# Editing a minibinder against a Bacillota DNA alkylation repair protein

Target, a DNA alkylation repair protein from Bacillota: MTKRFTGEYAIRPLLKEHPQEVMKVLIDWSKDPNVHVRRLACEGVRIRLPWSEKIYVALDEFEHYAEILTNLKDDPEKFVQKSVGNNLNDLYKDAPEKADFLISEWQKTPTTKAQEWIIKHGRRNQK

Starting minibinder: QSPEVRALKRMLKSVVREIEDFAGSLSPEARRVNRAGDRSNDPKRLVRLILRLISILVKLIDAHQ

Structure prediction before any mutation:
Amino acid sequence: MTKRFTGEYAIRPLLKEHPQEVMKVLIDWSKDPNVHVRRLACEGVRIRLPWSEKIYVALDEFEHYAEILTNLKDDPEKFVQKSVGNNLNDLYKDAPEKADFLISEWQKTPTTKAQEWIIKHGRRNQK
Amino acid sequence: QSPEVRALKRMLKSVVREIEDFAGSLSPEARRVNRAGDRSNDPKRLVRLILRLISILVKLIDAHQ
């Protein structure tokens, strides 16, 4: 059986109805030792999740959102790095100034290989 | 089956029971009694229970692989 768990879609109605409470939980999940929980913390809050309507809680709660992505900017797992990069890509489409701001905050310290990959991935549709 | 998976399954049953108890409190009888209750806490508790359920399921799927 090739069915995969789709937890990122399950949290989106909760995120819309209770954005602040859910975002606080996602911040905790971004620090979880389990890679799949960490990936869910950022994949579930994406502005542009495939096969799902857009949600803008990431922009409405930008301080929480930035904290989630910042907690994950040096994540050792590619599975997580891809999700963080996709979140930056979403930001570039809907609020490019916020994407640049977040990256500038990260680069106040020396950039890691994980960050280089994430930023390149997030900017893949920019000219 | 591993001790970790058994523990996760026990946690899953506990969370499901808490969600079922909450759902029972929304019955027509309970709603007629609980007119104005403390709504600020009830919705937040359900949200946290559902999120806890999701995290347990993610960990079970991971452990099964």
């Amino acid at each position: 059986m090739t069915k995969r768990f789709t937890g990122e879609y399950a949290i989106r109605p909760l995120l819309k109805e209770h954005p602040q409470e859910v975002m606080k939980v996602l911040i905790d999940w971004s620090k979880d030792p389990n890679v799949h929980v960490r990936r869910l913390a950022c994949e579930g809050v994406r502005i542009r999740l495939p096969w799902s309507e857009k949600i803008y809680v990431a922009l409405d709660e930008f301080e929480h959102y930035a904290e989630i992505l910042t907690n994950l900017k040096d994540d050792p797992e590619k599975f997580v790095q891809k999700s963080v990069g996709n979140n930056l890509n979403d930001l570039y489409k809907d609020a490019p100034e916020k994407a640049d701001f977040l990256i500038s905050e990260w680069q106040k310290t020396p950039t890691t290989k994980a960050q280089e990959w994430i930023i390149k991935h997030g900017r893949r549709n920019q000219k | 089956q591993s001790p970790e998976v058994r523990a996760l399954k026990r946690m899953l049953k506990s969370v499901v029971r808490e969600i079922e108890d909450f759902a029972g409190s929304l019955s027509p009888e309970a709603r007629r009694v609980n007119r104005a209750g403390d709504r600020s806490n009830d919705p937040k508790r359900l949200v946290r229970l559902i999120l806890r359920l999701i995290s347990i399921l993610v960990k079970l799927i991971d452990a099964h692989q």

All structures and changes in binding described here come from computation, not from measurement.

## Helix 3 and the target surface beneath it

The first mutant, I61V, shortens a helix 3 side chain that rests on target F5. Introduced into the binder, it gives a predicted affinity that is essentially conserved. Valine still reaches F5 and also meets target R4, so the extra methyl group of isoleucine appears dispensable. The starting design remains the parent sequence, which changes only when a mutant improves on it.

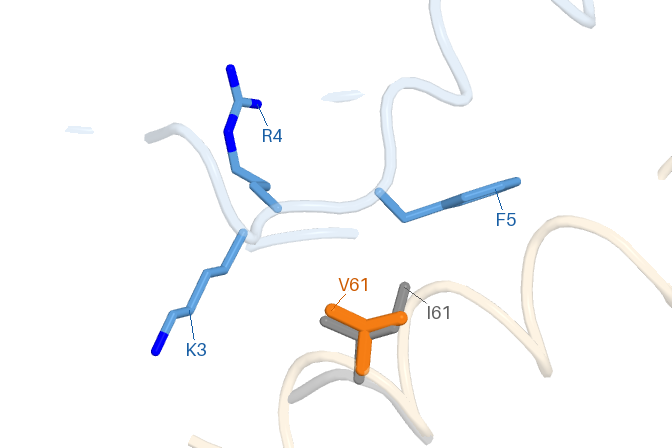
I61V beside target K3, R4 and F5, with the old side chain gray, the new one orange and target residues blue. Dashes in these pictures mark polar contacts in a single prediction; some don't hold up in repeat predictions, and the text doesn't count them.

Consider next L51A + L57Q + K59R. Binder L51 lies among target I11, L14, V22, V25 and W29, while L57 has no stable partner. K59 forms a salt bridge with target D32 and lies against N34 and V37. The prediction is sharply reduced binding, and the edits are dropped. The mutant cannot be placed reliably on the target. Alanine probably leaves a hydrophobic pocket unfilled, although the other edits may contribute.

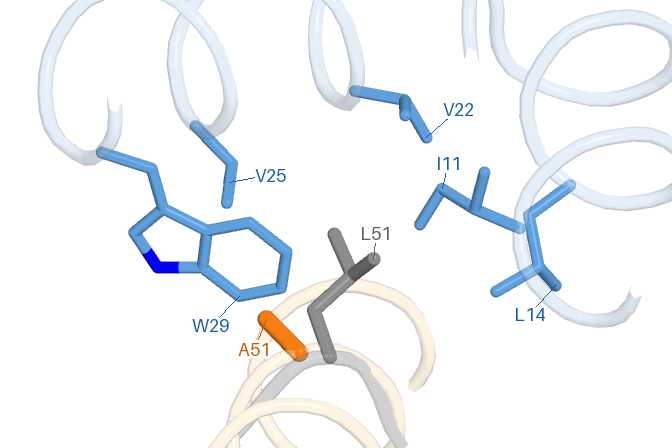
L51A among target I11, L14, V22, V25 and W29.

S55R replaces a small helix 3 residue that touches target W29. This mutant's affinity is estimated to be far higher than that of the parent sequence. Arginine keeps the W29 contact, adds target V37 and forms salt bridges with target D28 and D32. Its aliphatic stem likely covers the nonpolar surface while its charged tip reaches acids too distant for serine. S55R is carried forward.

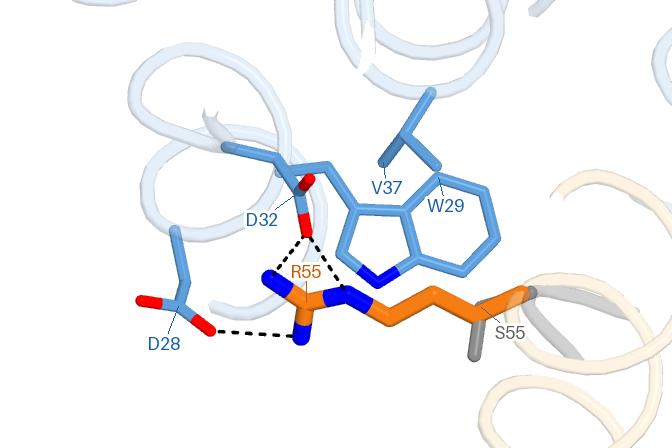
S55R with target D28, W29, D32 and V37.

R48I + I50M + K59G alters binder R48, which pairs with target E21; I50, which rests on target L14; and K59, which spans target D32, N34 and V37. Introducing these edits decreases the modelled affinity, and none is kept. I48 only grazes target V25, M50 only grazes L14, and G59 holds no lasting contact. Binder K44 takes over the E21 salt bridge, while R55 loses its bridge to target D28. The cost may be spread across these thinner contacts.

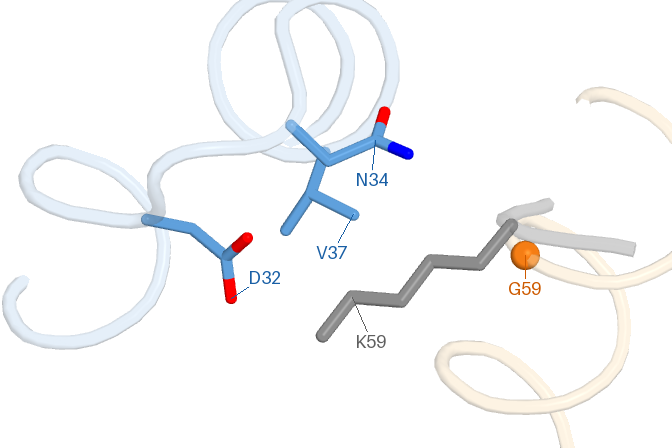
K59G opposite target D32, N34 and V37.

In G37A + V47T + K59Y, binder G37 is a helix 2 residue with no stable target contact, V47 touches target L14 and H18, and K59 again starts out paired with target D32. Together the edits give a greatly improved predicted affinity, and all three enter the parent sequence. Y59 hydrogen-bonds to D32 and lies against target D32, N34 and V37. T47 keeps only L14, and A37 stays off the target.

On helix 1, binder M11 now meets target L14, and E4 hydrogen-bonds to target H18 despite sitting near the like-charged E17. Binder R55 gives up target D28 and V37. The broad tyrosine ring and the helix-favoring alanine are both plausible contributors, but this mutant cannot separate the edits.

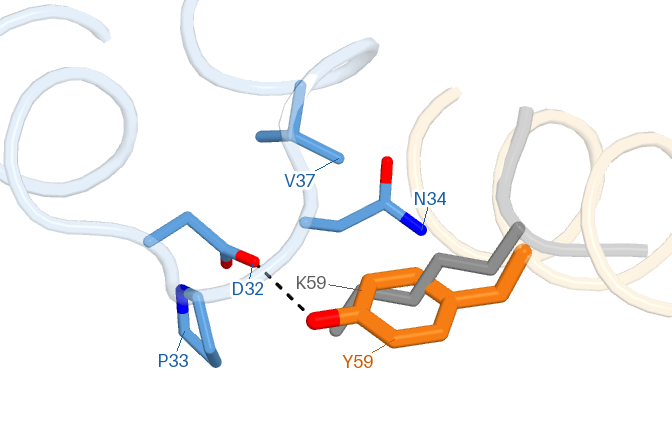
K59Y beside target D32, P33, N34 and V37.

## The target patch from D32 to V37

Y59S removes the ring that covers target D32, N34 and V37 but retains a hydroxyl group. The predicted effect is reduced binding, so tyrosine stays. Serine loses the D32 hydrogen bond and merely brushes N34 and V37. Binder R55 and D62 gain contacts on this patch, while I50 leaves target L14. A hydroxyl alone seems insufficient without the reach and surface of the ring.

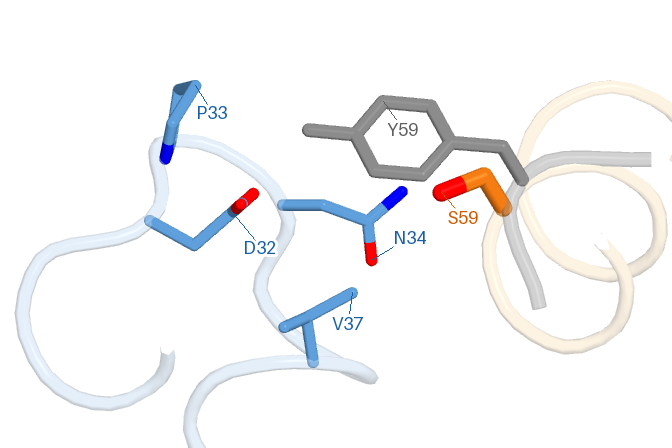
Y59S beside target D32, P33, N34 and V37.

V58I enlarges a helix 3 residue seated against target H36 and V37. The mutant's estimated affinity is close to that of the parent sequence, which keeps valine. Isoleucine additionally reaches target F5, and binder M11 gains target A10. The site apparently has room for another methyl group but gains little from it.

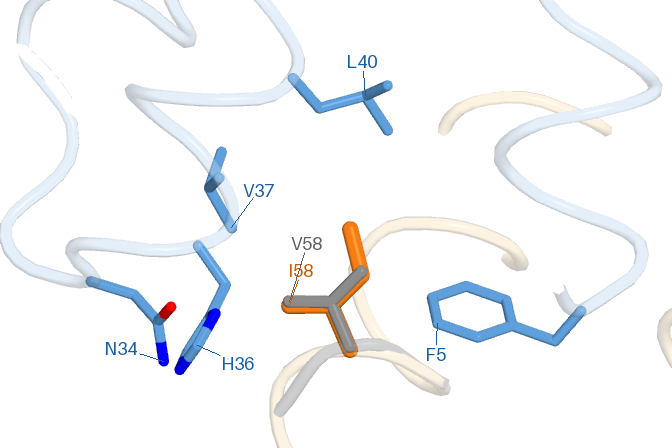
V58I among target F5, N34, H36, V37 and L40.

D62S removes a charge near the end of helix 3, where aspartate hydrogen-bonds to target N34 and leans on H36. Introducing it leaves the computed affinity about the same, and it is not adopted. Serine makes the same contacts, which suggests that a small polar group suffices here.

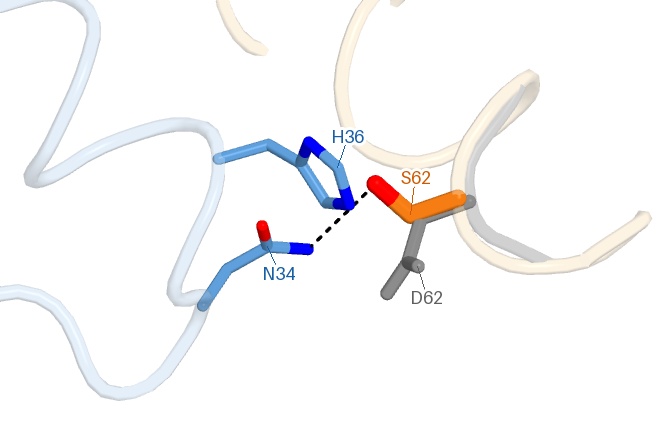
D62S next to target N34 and H36.

## The surface around target L14 and the flanking binder helices

L8N + I50Y + L51Y changes binder L8, which skims target L14 from helix 1; I50, which rests on L14; and L51, which sits among target L14, V22, V25 and W29. The edits give a severely compromised predicted affinity and are discarded. No dependable bound arrangement emerges. Adjacent tyrosines may crowd a surface suited to aliphatic side chains, but the effect of each edit is unresolved.

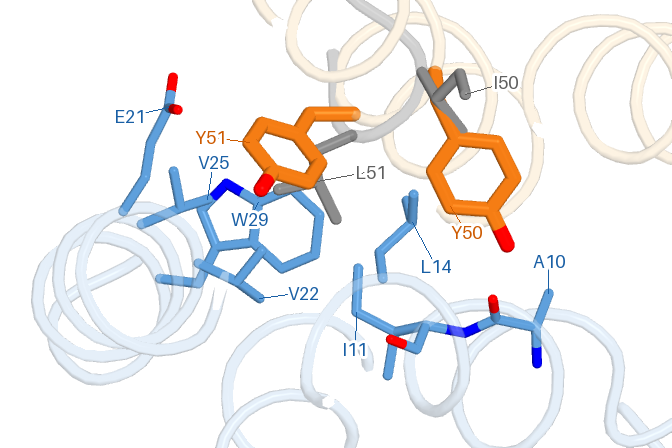
I50Y and L51Y near target A10, I11, L14, E21, V22, V25 and W29.

Now take M11V, in helix 1, where methionine lies across target P13 and L14. The prediction is weaker binding, and methionine is retained. Valine makes only glancing contact with target A10, P13 and L14. Binder T47 also loses L14, although R48 settles against target E21. The short, branched side chain probably cannot span the gap from helix 1 to the target.

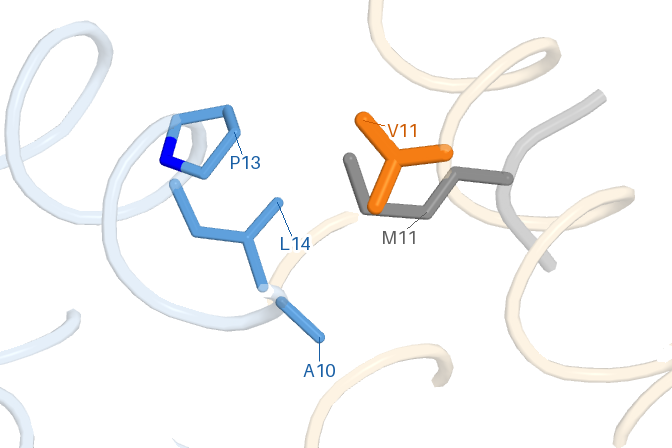
M11V facing target A10, P13 and L14.

T47N + L51V + R55H replaces binder T47 on target L14, L51 in the hydrophobic pocket, and R55 on target W29 and D32. This mutant's affinity is estimated to be far below that of the parent sequence, and it is set aside. Its position on the target is too uncertain to assign contacts. Valine may underfill the pocket, and histidine, shorter than arginine and mostly neutral, is unlikely to preserve the salt bridge. No single edit can be blamed.

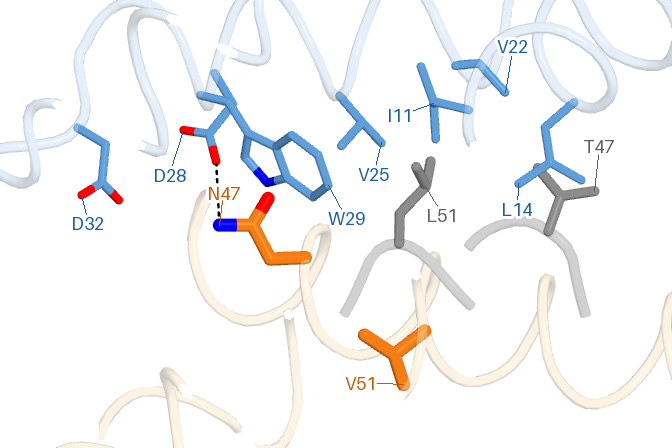
T47N and L51V with target I11, L14, V22, V25, D28, W29 and D32.

P43R replaces the proline at the start of helix 3, which lightly touches target H18. Introducing it greatly decreases the predicted affinity, so proline stays. Arginine gains a salt bridge with target E17, and binder R48 lies against target E21. However, binder E4 leaves target E17 and H18, and M11 loses target L14. Proline may help set the arrangement of the helices, and a new salt bridge apparently cannot make up for disturbing helix 1.

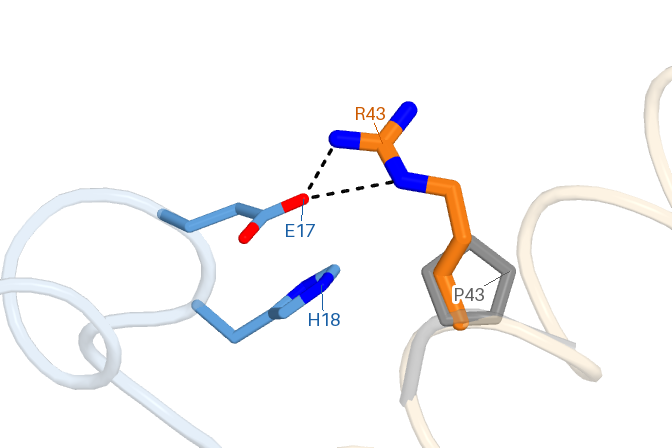
P43R near target E17 and H18.

N34D + A37G + V58I combines edits at binder N34 and A37, helix 2 residues without stable target contacts, with one at V58, which touches target H36 and V37. The combination gives a much poorer modelled affinity and is not kept. D34 and G37 remain off the target, I58 adds target F5, and binder T47 and R48 gain contacts with target H18 and E21, respectively. Yet helix 1 again loses its hold on target H18 and L14.

Because V58I alone is neutral, the helix 2 edits are the likelier cause. A flexible glycine or a new charge could unsettle the fold that positions helix 1.

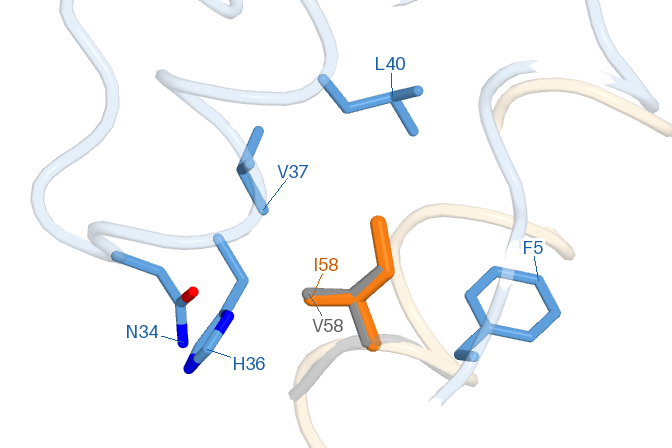
V58I, from the combined mutant, with target F5, N34, H36, V37 and L40.

## The hydrophobic pocket and its rim

In R31I + T47V + D62S, binder R31 on helix 2 has no regular target partner, T47 touches target L14, and D62 engages target N34 and H36. The predicted result is little change in binding, and the parent sequence stands. I31 stays clear of the target, V47 shifts to target H18, and S62 preserves the contacts of aspartate. All three edits appear to be tolerated.

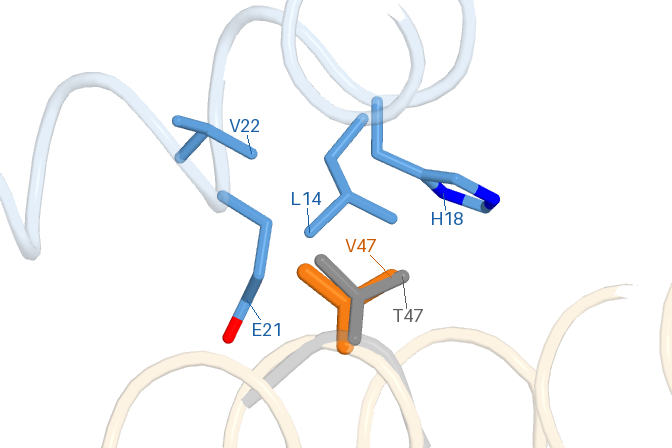
T47V, from R31I + T47V + D62S, with target L14, H18, E21 and V22.

F22Y + T47V + D62S repeats the edits facing target L14, N34 and H36, now with one at binder F22, a helix 1 residue outside the interface. The estimated affinity is again close to that of the parent sequence, and nothing is carried forward. Y22 finds no stable partner, V47 touches target L14 and H18, and S62 behaves as before. Binder V58 gains target F5 and Q65 hydrogen-bonds to target H36, but these additions seem to be worth little.

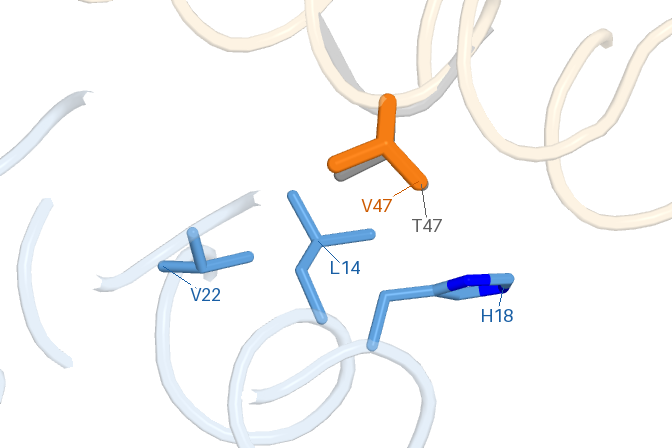
T47V, from F22Y + T47V + D62S, with target L14, H18 and V22.

L51R changes only the leucine enclosed by target L14, V22, V25 and W29. Introducing it lowers the predicted affinity drastically, and leucine is kept. The complex can no longer be modelled with confidence. The likely reason is the cost of burying a long, charged side chain among nonpolar residues.

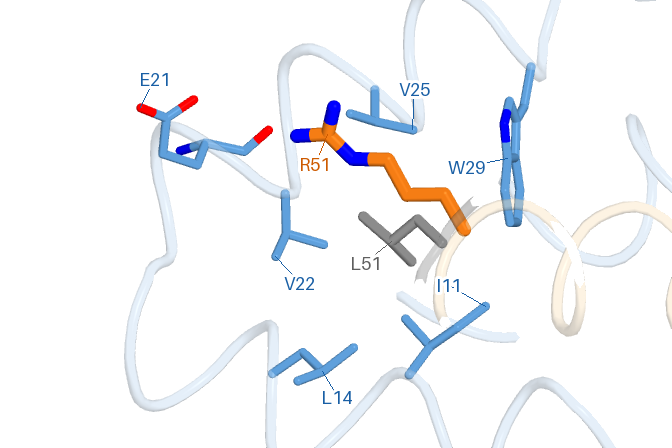
L51R laid onto the parent sequence's pose, among target I11, L14, E21, V22, V25 and W29.

T47V alone restores the original valine where threonine touches target L14. It gives a conserved predicted affinity, so T47 remains. Valine contacts target H18, and binder V58 picks up target F5. These similarly shaped residues appear interchangeable, which points to G37A, K59Y or both as the source of the earlier gain.

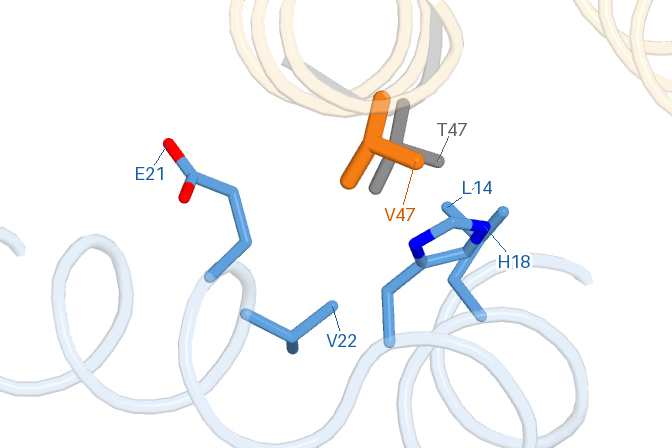
T47V alone, beside target L14, H18, E21 and V22.

L51M puts a flexible, unbranched side chain in place of the leucine among target L14, V22, V25 and W29. The prediction is essentially unchanged binding, and the edit is not adopted. Methionine keeps those neighbors and adds target I11 and L26, while binder T47 meets target H18. It probably succeeds as a substitute because it is nonpolar and close to leucine in size, a combination that alanine, valine, tyrosine and arginine lack.

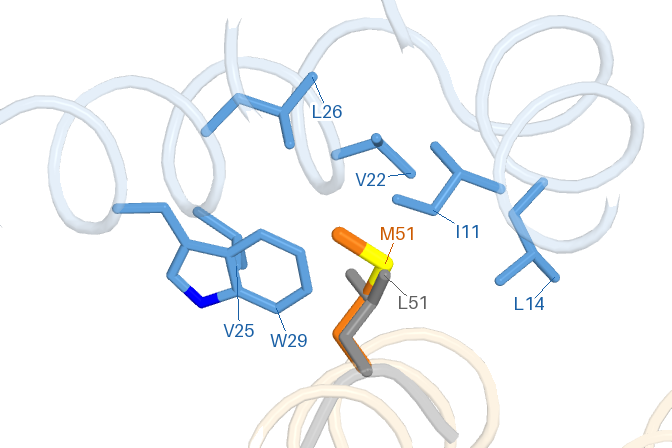
L51M among target I11, L14, V22, V25, L26 and W29.

## The whole interface

The best design carries G37A + V47T + S55R + K59Y. It is predicted to bind far better than the starting design, and its interface is modelled with confidence.

Final sequence: QSPEVRALKRMLKSVVREIEDFAGSLSPEARRVNRAADRSNDPKRLTRLILRLIRILVYLIDAHQ

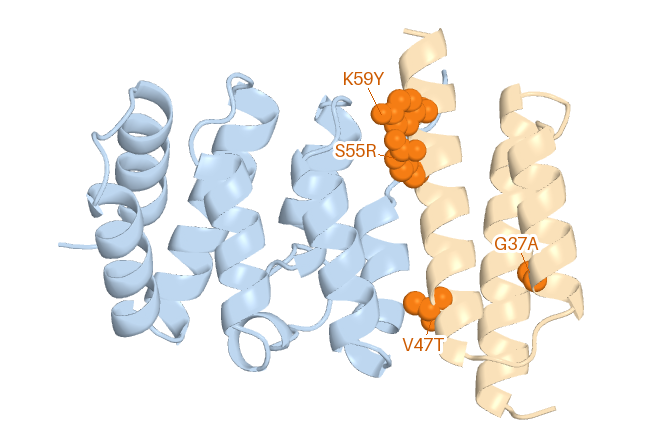
The final complex, with the target pale blue, the binder pale orange and side chains that differ from the start as orange spheres.

The predictions favor a binder whose helix 3 presents a hydrophobic center with polar groups around it. Position 51 needs a medium-sized nonpolar residue, leucine or methionine, for the pocket formed by target L14, V22, V25 and W29. Binder I50, I54 and V58 extend this surface over target L14, F5, W29, H36 and V37. Long side chains that combine packing with a polar tip suit the area around target D32: arginine at 55 and tyrosine at 59. On the other flank, binder R48 pairs with target E21, and M11 supplies the reach from helix 1 to target P13 and L14.

The edges are more permissive, accepting threonine or valine at 47, valine or isoleucine at 58 and 61, and aspartate or serine at 62. The predictions argue against charge at 51, and probably against much smaller or bulkier residues there, as well as against short side chains at 11, 55 and 59. They also favor keeping binder P43 and the helix 2 pair N34 and A37, which may hold helix 1 in place. An added contact is not in itself a predicted gain, especially when existing ones are lost with it.